# Fitting a helical minibinder to the sheet of ribosomal protein bS6

The site on the bacterial small ribosomal subunit protein bS6 poses a problem of mixed chemistry. Its strands display aromatic and aliphatic side chains beside charged ones, so a binder must cover greasy surface while leaving nearby charges a partner or access to water. Our binder is a helical miniprotein of 73 residues.

Target sequence: MIRKYEACILIDPGLDHSELEEEINNILEILKSSGTNVVHHELWGRRTLMYPIKKKNEGYYYLFHFETTPDTLKKINDGLKHREKVLRTLILNIKEFPEFTKNGESESQ

Starting binder sequence: DDEEEARNWIEAILFVLEAAGEGGRFSASQLENARLYAERAEEILREGPISEELRPLLEKALRQLKEVIRKNQ

All structures and outcomes here are computed predictions, with no experimental check.

At the start, the binder's first helix lies across target residues Leu90, Leu92, Trp44 and Tyr61. Its second helix also meets Trp44, along with the target's Glu6, Glu42 and the stretch from Pro98 to Phe100. Every substitution is in the binder, and each mutant is made from, and compared with, the best design so far.

## 1. p.Val16Pro

With p.Val16Pro, the design is predicted to bind far more weakly. Val16, in the first helix, rests against target Trp44, whereas the mutant cannot be placed reliably on the target. Proline lacks the amide hydrogen that a helical hydrogen bond needs, so it probably distorts a helix that carries much of the interface. Valine stays.

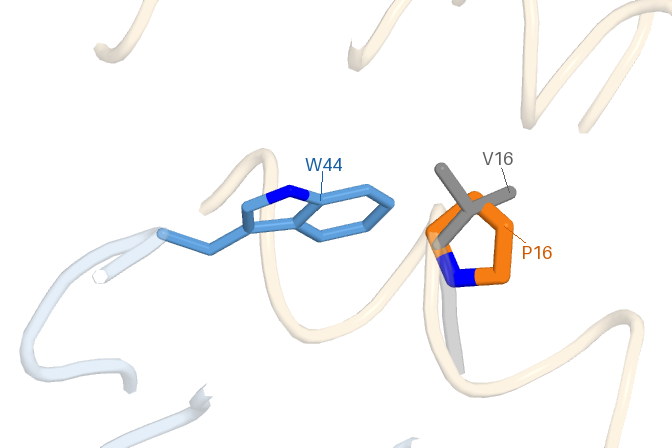
The p.Val16Pro substitution beside target Trp44, with the old side chain gray, the new one orange and target residues blue. Only one of the repeated predictions is pictured each time, with dashes for its possible hydrogen bonds; the text counts only contacts that most of the models share.

## 2. p.Asn33Thr

The substitution p.Asn33Thr is expected to help. In the second helix, Asn33 hydrogen-bonds to target Glu6 and touches Trp44 and Phe100; threonine retains only the Trp44 contact. Elsewhere, binder Glu11 gains a salt bridge to target Arg88. The compact, branched side chain may let the binder settle more favorably, which would explain why giving up a hydrogen bond can pay. Thr33 is carried forward.

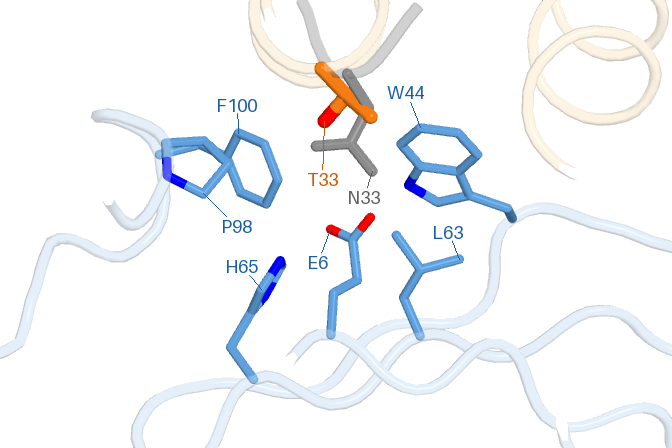
The p.Asn33Thr substitution among target residues including Glu6, Trp44 and Phe100.

## 3. p.Asn8Phe and p.Phe15Tyr

Combining p.Asn8Phe with p.Phe15Tyr sends computed binding sharply down. In the first helix, Asn8 touches target Leu90, and Phe15 sits among target Trp44, Tyr61 and Leu63. No dependable arrangement emerges for the mutant. A tyrosine hydroxyl could be costly to bury, or the new ring at position 8 could crowd the sheet, but the two effects cannot be separated. Neither change is kept.

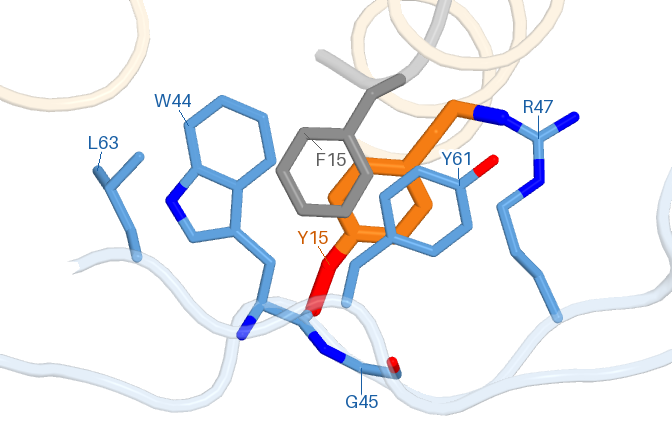
The p.Phe15Tyr substitution with target Trp44, Gly45, Arg47, Tyr61 and Leu63.

## 4. p.Glu11Ile and p.Glu18Ala

The mutant bearing p.Glu11Ile and p.Glu18Ala is expected to be a weaker binder. Ile11 preserves the contact with target Leu90 but cannot form the salt bridge to Arg88. Farther along the first helix, Glu18 only grazes target Arg47, while Ala18 lies against target Tyr61. The lost charge pair is a plausible cause, though it is not tested alone. Both glutamates remain.

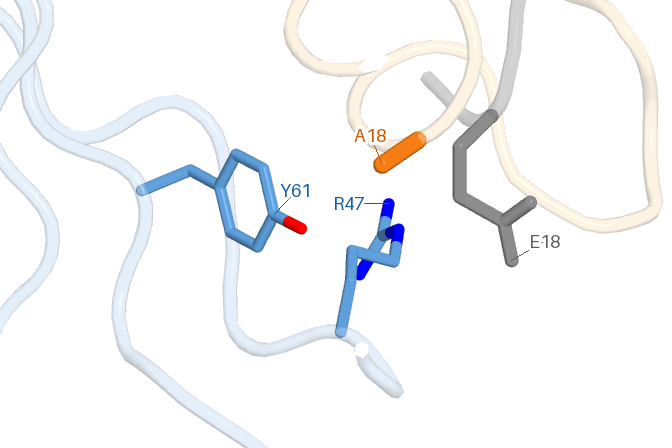
The p.Glu18Ala substitution near target Arg47 and Tyr61.

## 5. p.Glu32Asp and p.Tyr37Phe

Together, p.Glu32Asp and p.Tyr37Phe are expected to hurt greatly. Each removes a hydrogen bond from the second helix. Glu32 reaches the backbone of target Glu99, whereas the shorter aspartate merely touches Pro98 and Phe100. Phe37 still meets target Glu6 and Leu92, and adds Cys8, but lacks the hydroxyl that bonds to Glu6.

The first helix changes too: Trp9 gains target Ile94 and Ala19 gains target Tyr61, while Phe15 loses target Trp44. The added packing apparently cannot repay these losses, so even chemically conservative changes can be expensive. The pair is dropped.

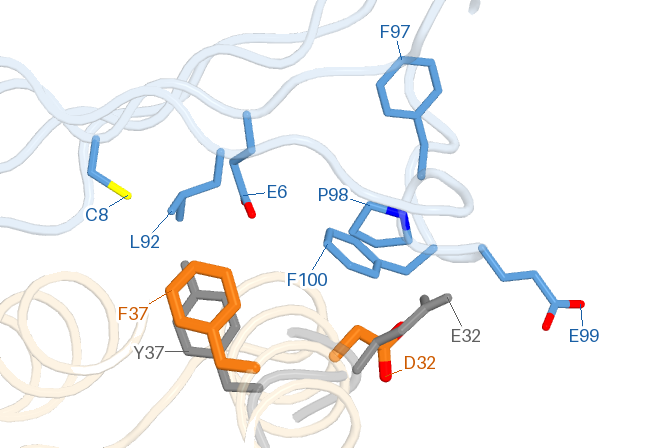
The p.Glu32Asp and p.Tyr37Phe substitutions with target Glu6, Cys8, Leu92 and Phe97 through Phe100.

## 6. p.Gln30Asn

Computed binding falls steeply with p.Gln30Asn. Gln30, in the second helix, lies against target Trp44, and the mutant's position on the target is uncertain. The amide is preserved and only one methylene is removed, which suggests that reach matters, although asparagine's lower helix propensity may contribute. Glutamine is retained.

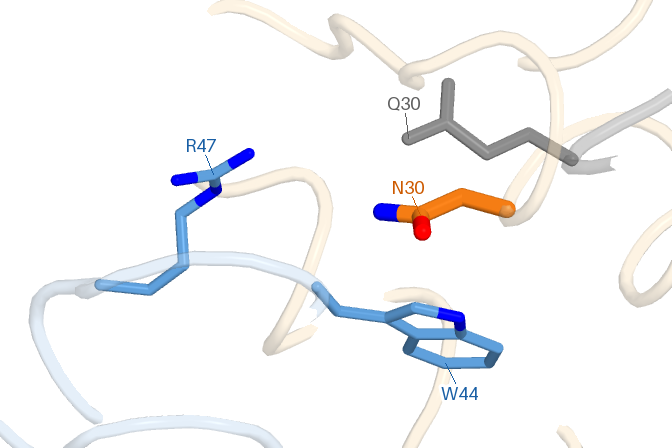
The p.Gln30Asn substitution beside target Trp44 and Arg47.

## 7. p.Phe15Glu and p.Leu36Arg

With p.Phe15Glu and p.Leu36Arg, the binder is predicted to bind worse. Glu15 touches target Tyr61 and Leu90 but gives up the ring's contacts with Trp44 and Leu63. Leu36 meets target Glu96 and Pro98; arginine keeps Pro98 and forms a salt bridge with target Glu6. That bridge may be too little to offset replacing an aromatic ring with a charge in a hydrophobic patch. Both substitutions are discarded.

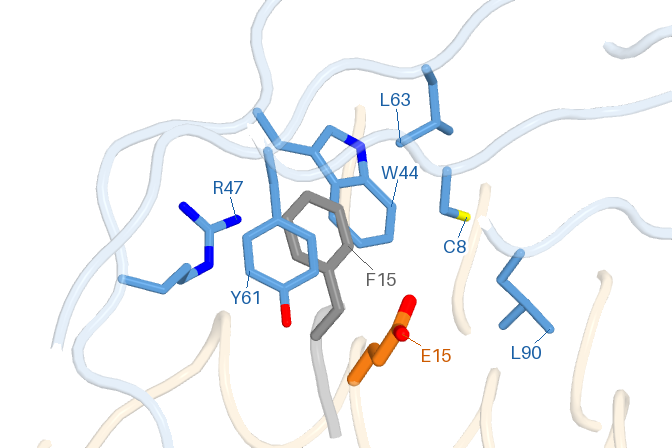
The p.Phe15Glu substitution among target residues including Trp44, Tyr61, Leu63 and Leu90.

## 8. p.Asn8Leu and p.Ala19Ser

The mutant with p.Asn8Leu and p.Ala19Ser is predicted to bind much more tightly. In the best design so far, Ala19 has no consistent partner. Ser19 rests against target Trp44 and Tyr61 and makes a backbone hydrogen bond to Arg47, while binder Phe15 gains target Ile9. Leu8 only brushes target Leu90, Ile91 and Leu92, where asparagine had a firmer contact with Leu90.

The contacts suggest better seating of the first helix's end, but leucine also favors helices more than asparagine does, so neither substitution can claim the gain alone. Both are carried forward.

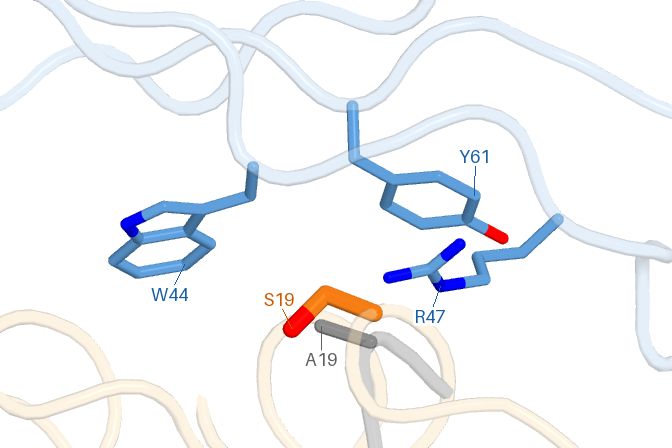
The p.Ala19Ser substitution with target Trp44, Arg47 and Tyr61, the old binder overlaid on the new pose.

## 9. p.Gln30Tyr

Introducing p.Gln30Tyr is expected to give a far weaker binder. Glutamine's contact with target Trp44 gives way to a complex with no trustworthy geometry. An aromatic ring might seem a natural partner for tryptophan, but with asparagine also disfavored, this position appears to need a particular length and flexibility. Gln30 stays.

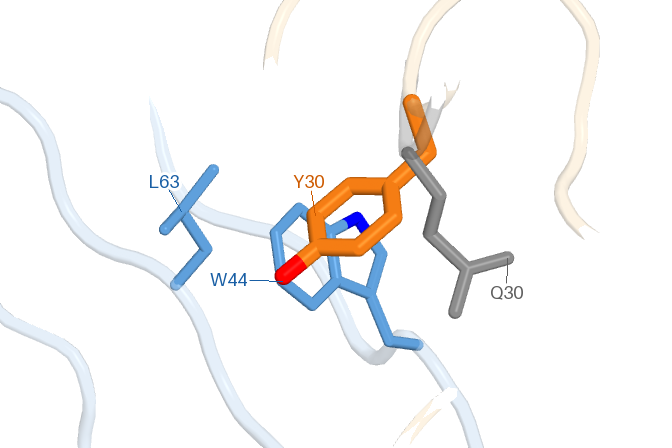
The p.Gln30Tyr substitution near target Trp44 and Leu63, the mutant overlaid on the earlier design's pose.

## 10. p.Ala12Arg and p.Val16Ser

When p.Ala12Arg accompanies p.Val16Ser, computed binding drops a long way. Ala12 and Val16, a helical turn apart, present small nonpolar groups to target Leu92 and Trp44 respectively. The mutant finds no well-defined placement. Arginine may be too bulky and serine too polar for this close-fitting face, and either could be responsible. Neither is adopted.

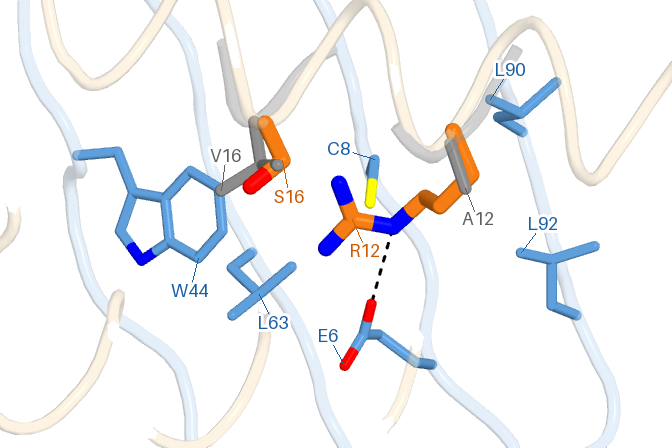
The p.Ala12Arg and p.Val16Ser substitutions facing target residues including Trp44, Leu63, Leu90 and Leu92.

## 11. p.Glu11Pro and p.Glu18Leu

A design carrying p.Glu11Pro and p.Glu18Leu is predicted to bind far worse. Beforehand, Glu11 pairs with target Arg88 and touches Leu90, and Glu18 by now hydrogen-bonds to target Tyr61. Afterward, the complex is too uncertain to read. Neither new side chain can make those polar interactions, and proline probably disturbs the helix as well. The pair is rejected.

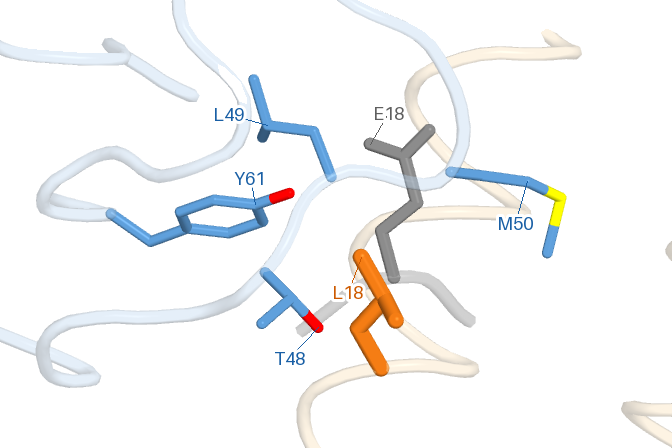
The p.Glu18Leu substitution beside target Thr48, Leu49, Met50 and Tyr61.

## 12. p.Leu14Glu and p.Glu18Gly

Computed binding goes up with p.Leu14Glu and p.Glu18Gly. Leu14 has no regular target contact, and Glu14 only skims target Tyr51 and Arg88. Gly18 surrenders the hydrogen bond to target Tyr61, keeping marginal contact with it and Arg47. These contacts do not explain the gain, although an acid near Arg88 might be electrostatically useful. Both substitutions join the best design so far.

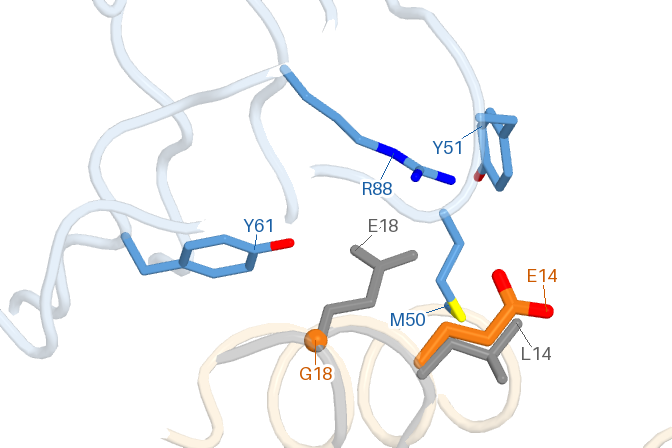
The p.Glu18Gly and p.Leu14Glu substitutions with target Met50, Tyr51, Tyr61 and Arg88.

## 13. p.Glu14Pro and p.Gln30Arg

The combination of p.Glu14Pro and p.Gln30Arg is expected to hurt severely. Glu14 has only faint contacts with target Tyr51 and Arg88, whereas Gln30 leans on target Trp44. The mutant has no credible docked structure. Proline can damage a helix even from the interface's edge, and position 30 is already sensitive to replacement, so both are suspect. Neither is retained.

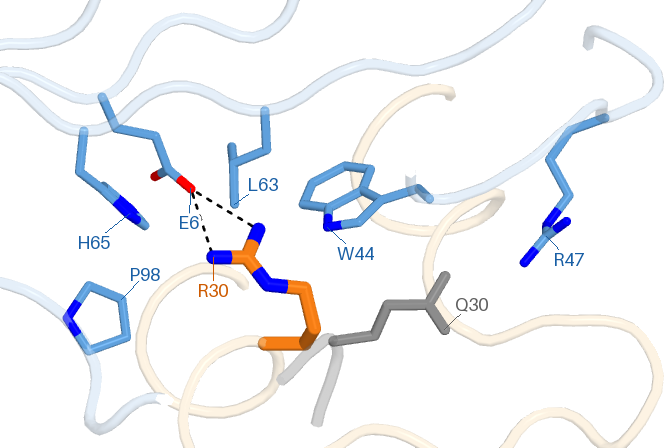
The p.Gln30Arg substitution among target residues including Glu6, Trp44 and Arg47.

## 14. p.Glu32Ala and p.Glu43Arg

After p.Glu32Ala and p.Glu43Arg, the design is predicted to bind more weakly. Glu32 lies along target Pro98, Glu99 and Phe100, hydrogen-bonding to the backbone of the latter two; alanine scarcely reaches this segment. Binder Glu43 lightly touches target Lys95, and arginine finds no stable partner. The lost backbone bonds seem the likelier cause, though reversing a charge near lysine could contribute. Both glutamates stay.

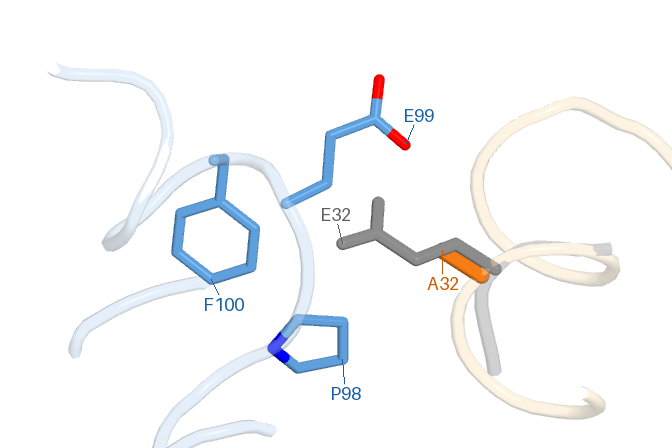
The p.Glu32Ala substitution beside target Pro98, Glu99 and Phe100.

## 15. p.Gly18Ala and p.Gly21Gln

Pairing p.Gly18Ala with p.Gly21Gln lowers computed binding. Ala18 makes firmer contact with target Tyr61 than glycine does, while Gln21, in the binder's loop, loses a slight contact with target Arg47. The contacts offer little explanation. Perhaps the turn needs backbone angles that glycine adopts most easily. Both glycines are kept.

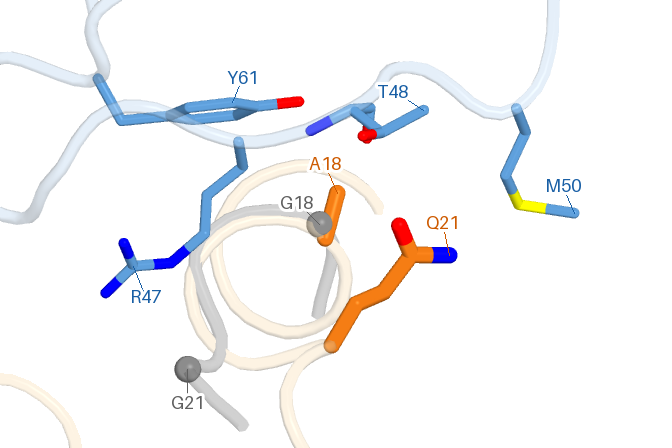
The p.Gly18Ala and p.Gly21Gln substitutions with target Arg47, Thr48, Met50 and Tyr61.

## 16. p.Ala20Gln and p.Gln30Trp

The mutant with p.Ala20Gln and p.Gln30Trp is expected to be a much weaker binder. Ala20, in the loop, makes a backbone hydrogen bond to target Arg47, which Gln20 hardly touches. Trp30 still meets target Trp44, so preserving that contact is not enough. The missing bond, the larger ring or both may be responsible. Neither change is accepted.

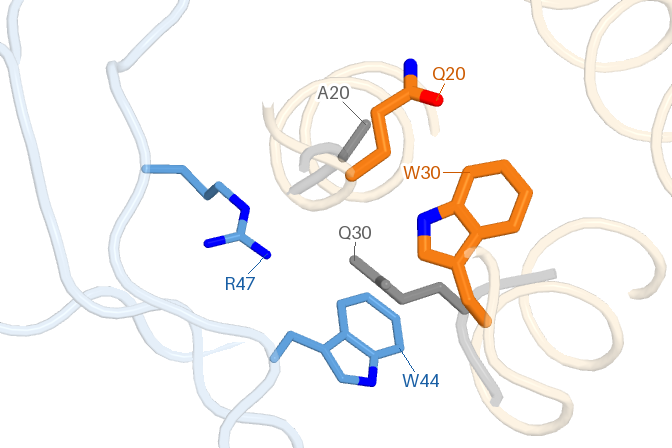
The p.Gln30Trp and p.Ala20Gln substitutions near target Trp44 and Arg47.

## What the target wants from a binder

The best design overall is mutant 12, which carries p.Asn8Leu, p.Leu14Glu, p.Glu18Gly, p.Ala19Ser and p.Asn33Thr. It is predicted to bind far better than the starting design, with a confidently modelled interface.

Final binder sequence: DDEEEARLWIEAIEFVLGSAGEGGRFSASQLETARLYAERAEEILREGPISEELRPLLEKALRQLKEVIRKNQ

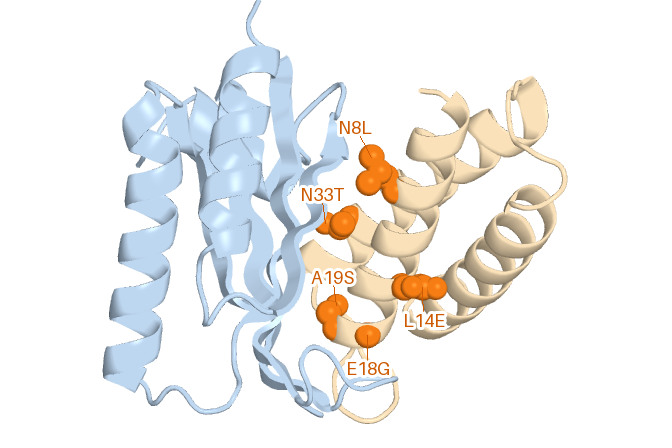
The whole final complex, with the target pale blue, the binder pale orange and side chains that differ from the start as orange spheres.

The predictions favor a closely fitted, largely nonpolar face on the first helix. Binder Leu8, Trp9 and Ala12 cover target Leu90 and Leu92, while binder Phe15 spans target Cys8, Ile9, Trp44 and Tyr61. Trp44 is the hub, also met by the binder's compact Val16, Ser19 and Thr33 and by Gln30, where glutamine is preferred to both asparagine and tyrosine.

Around this core, the favored designs supply polar partners with the necessary reach. Binder Glu11 pairs with target Arg88, and binder Ser19 and Ala20 make backbone hydrogen bonds to target Arg47. On the second helix, Ser29 bonds to target Glu42 and Trp44, Glu32 to the target backbone at Glu99 and Phe100, and Tyr37 to target Glu6.

The predictions argue against proline in the first helix and against replacing Gln30. With less certainty, because those changes come in pairs, they also disfavor charges in the hydrophobic core, trimming the polar side chains at positions 11, 32 and 37, and enlarging the small loop residues at 20 and 21.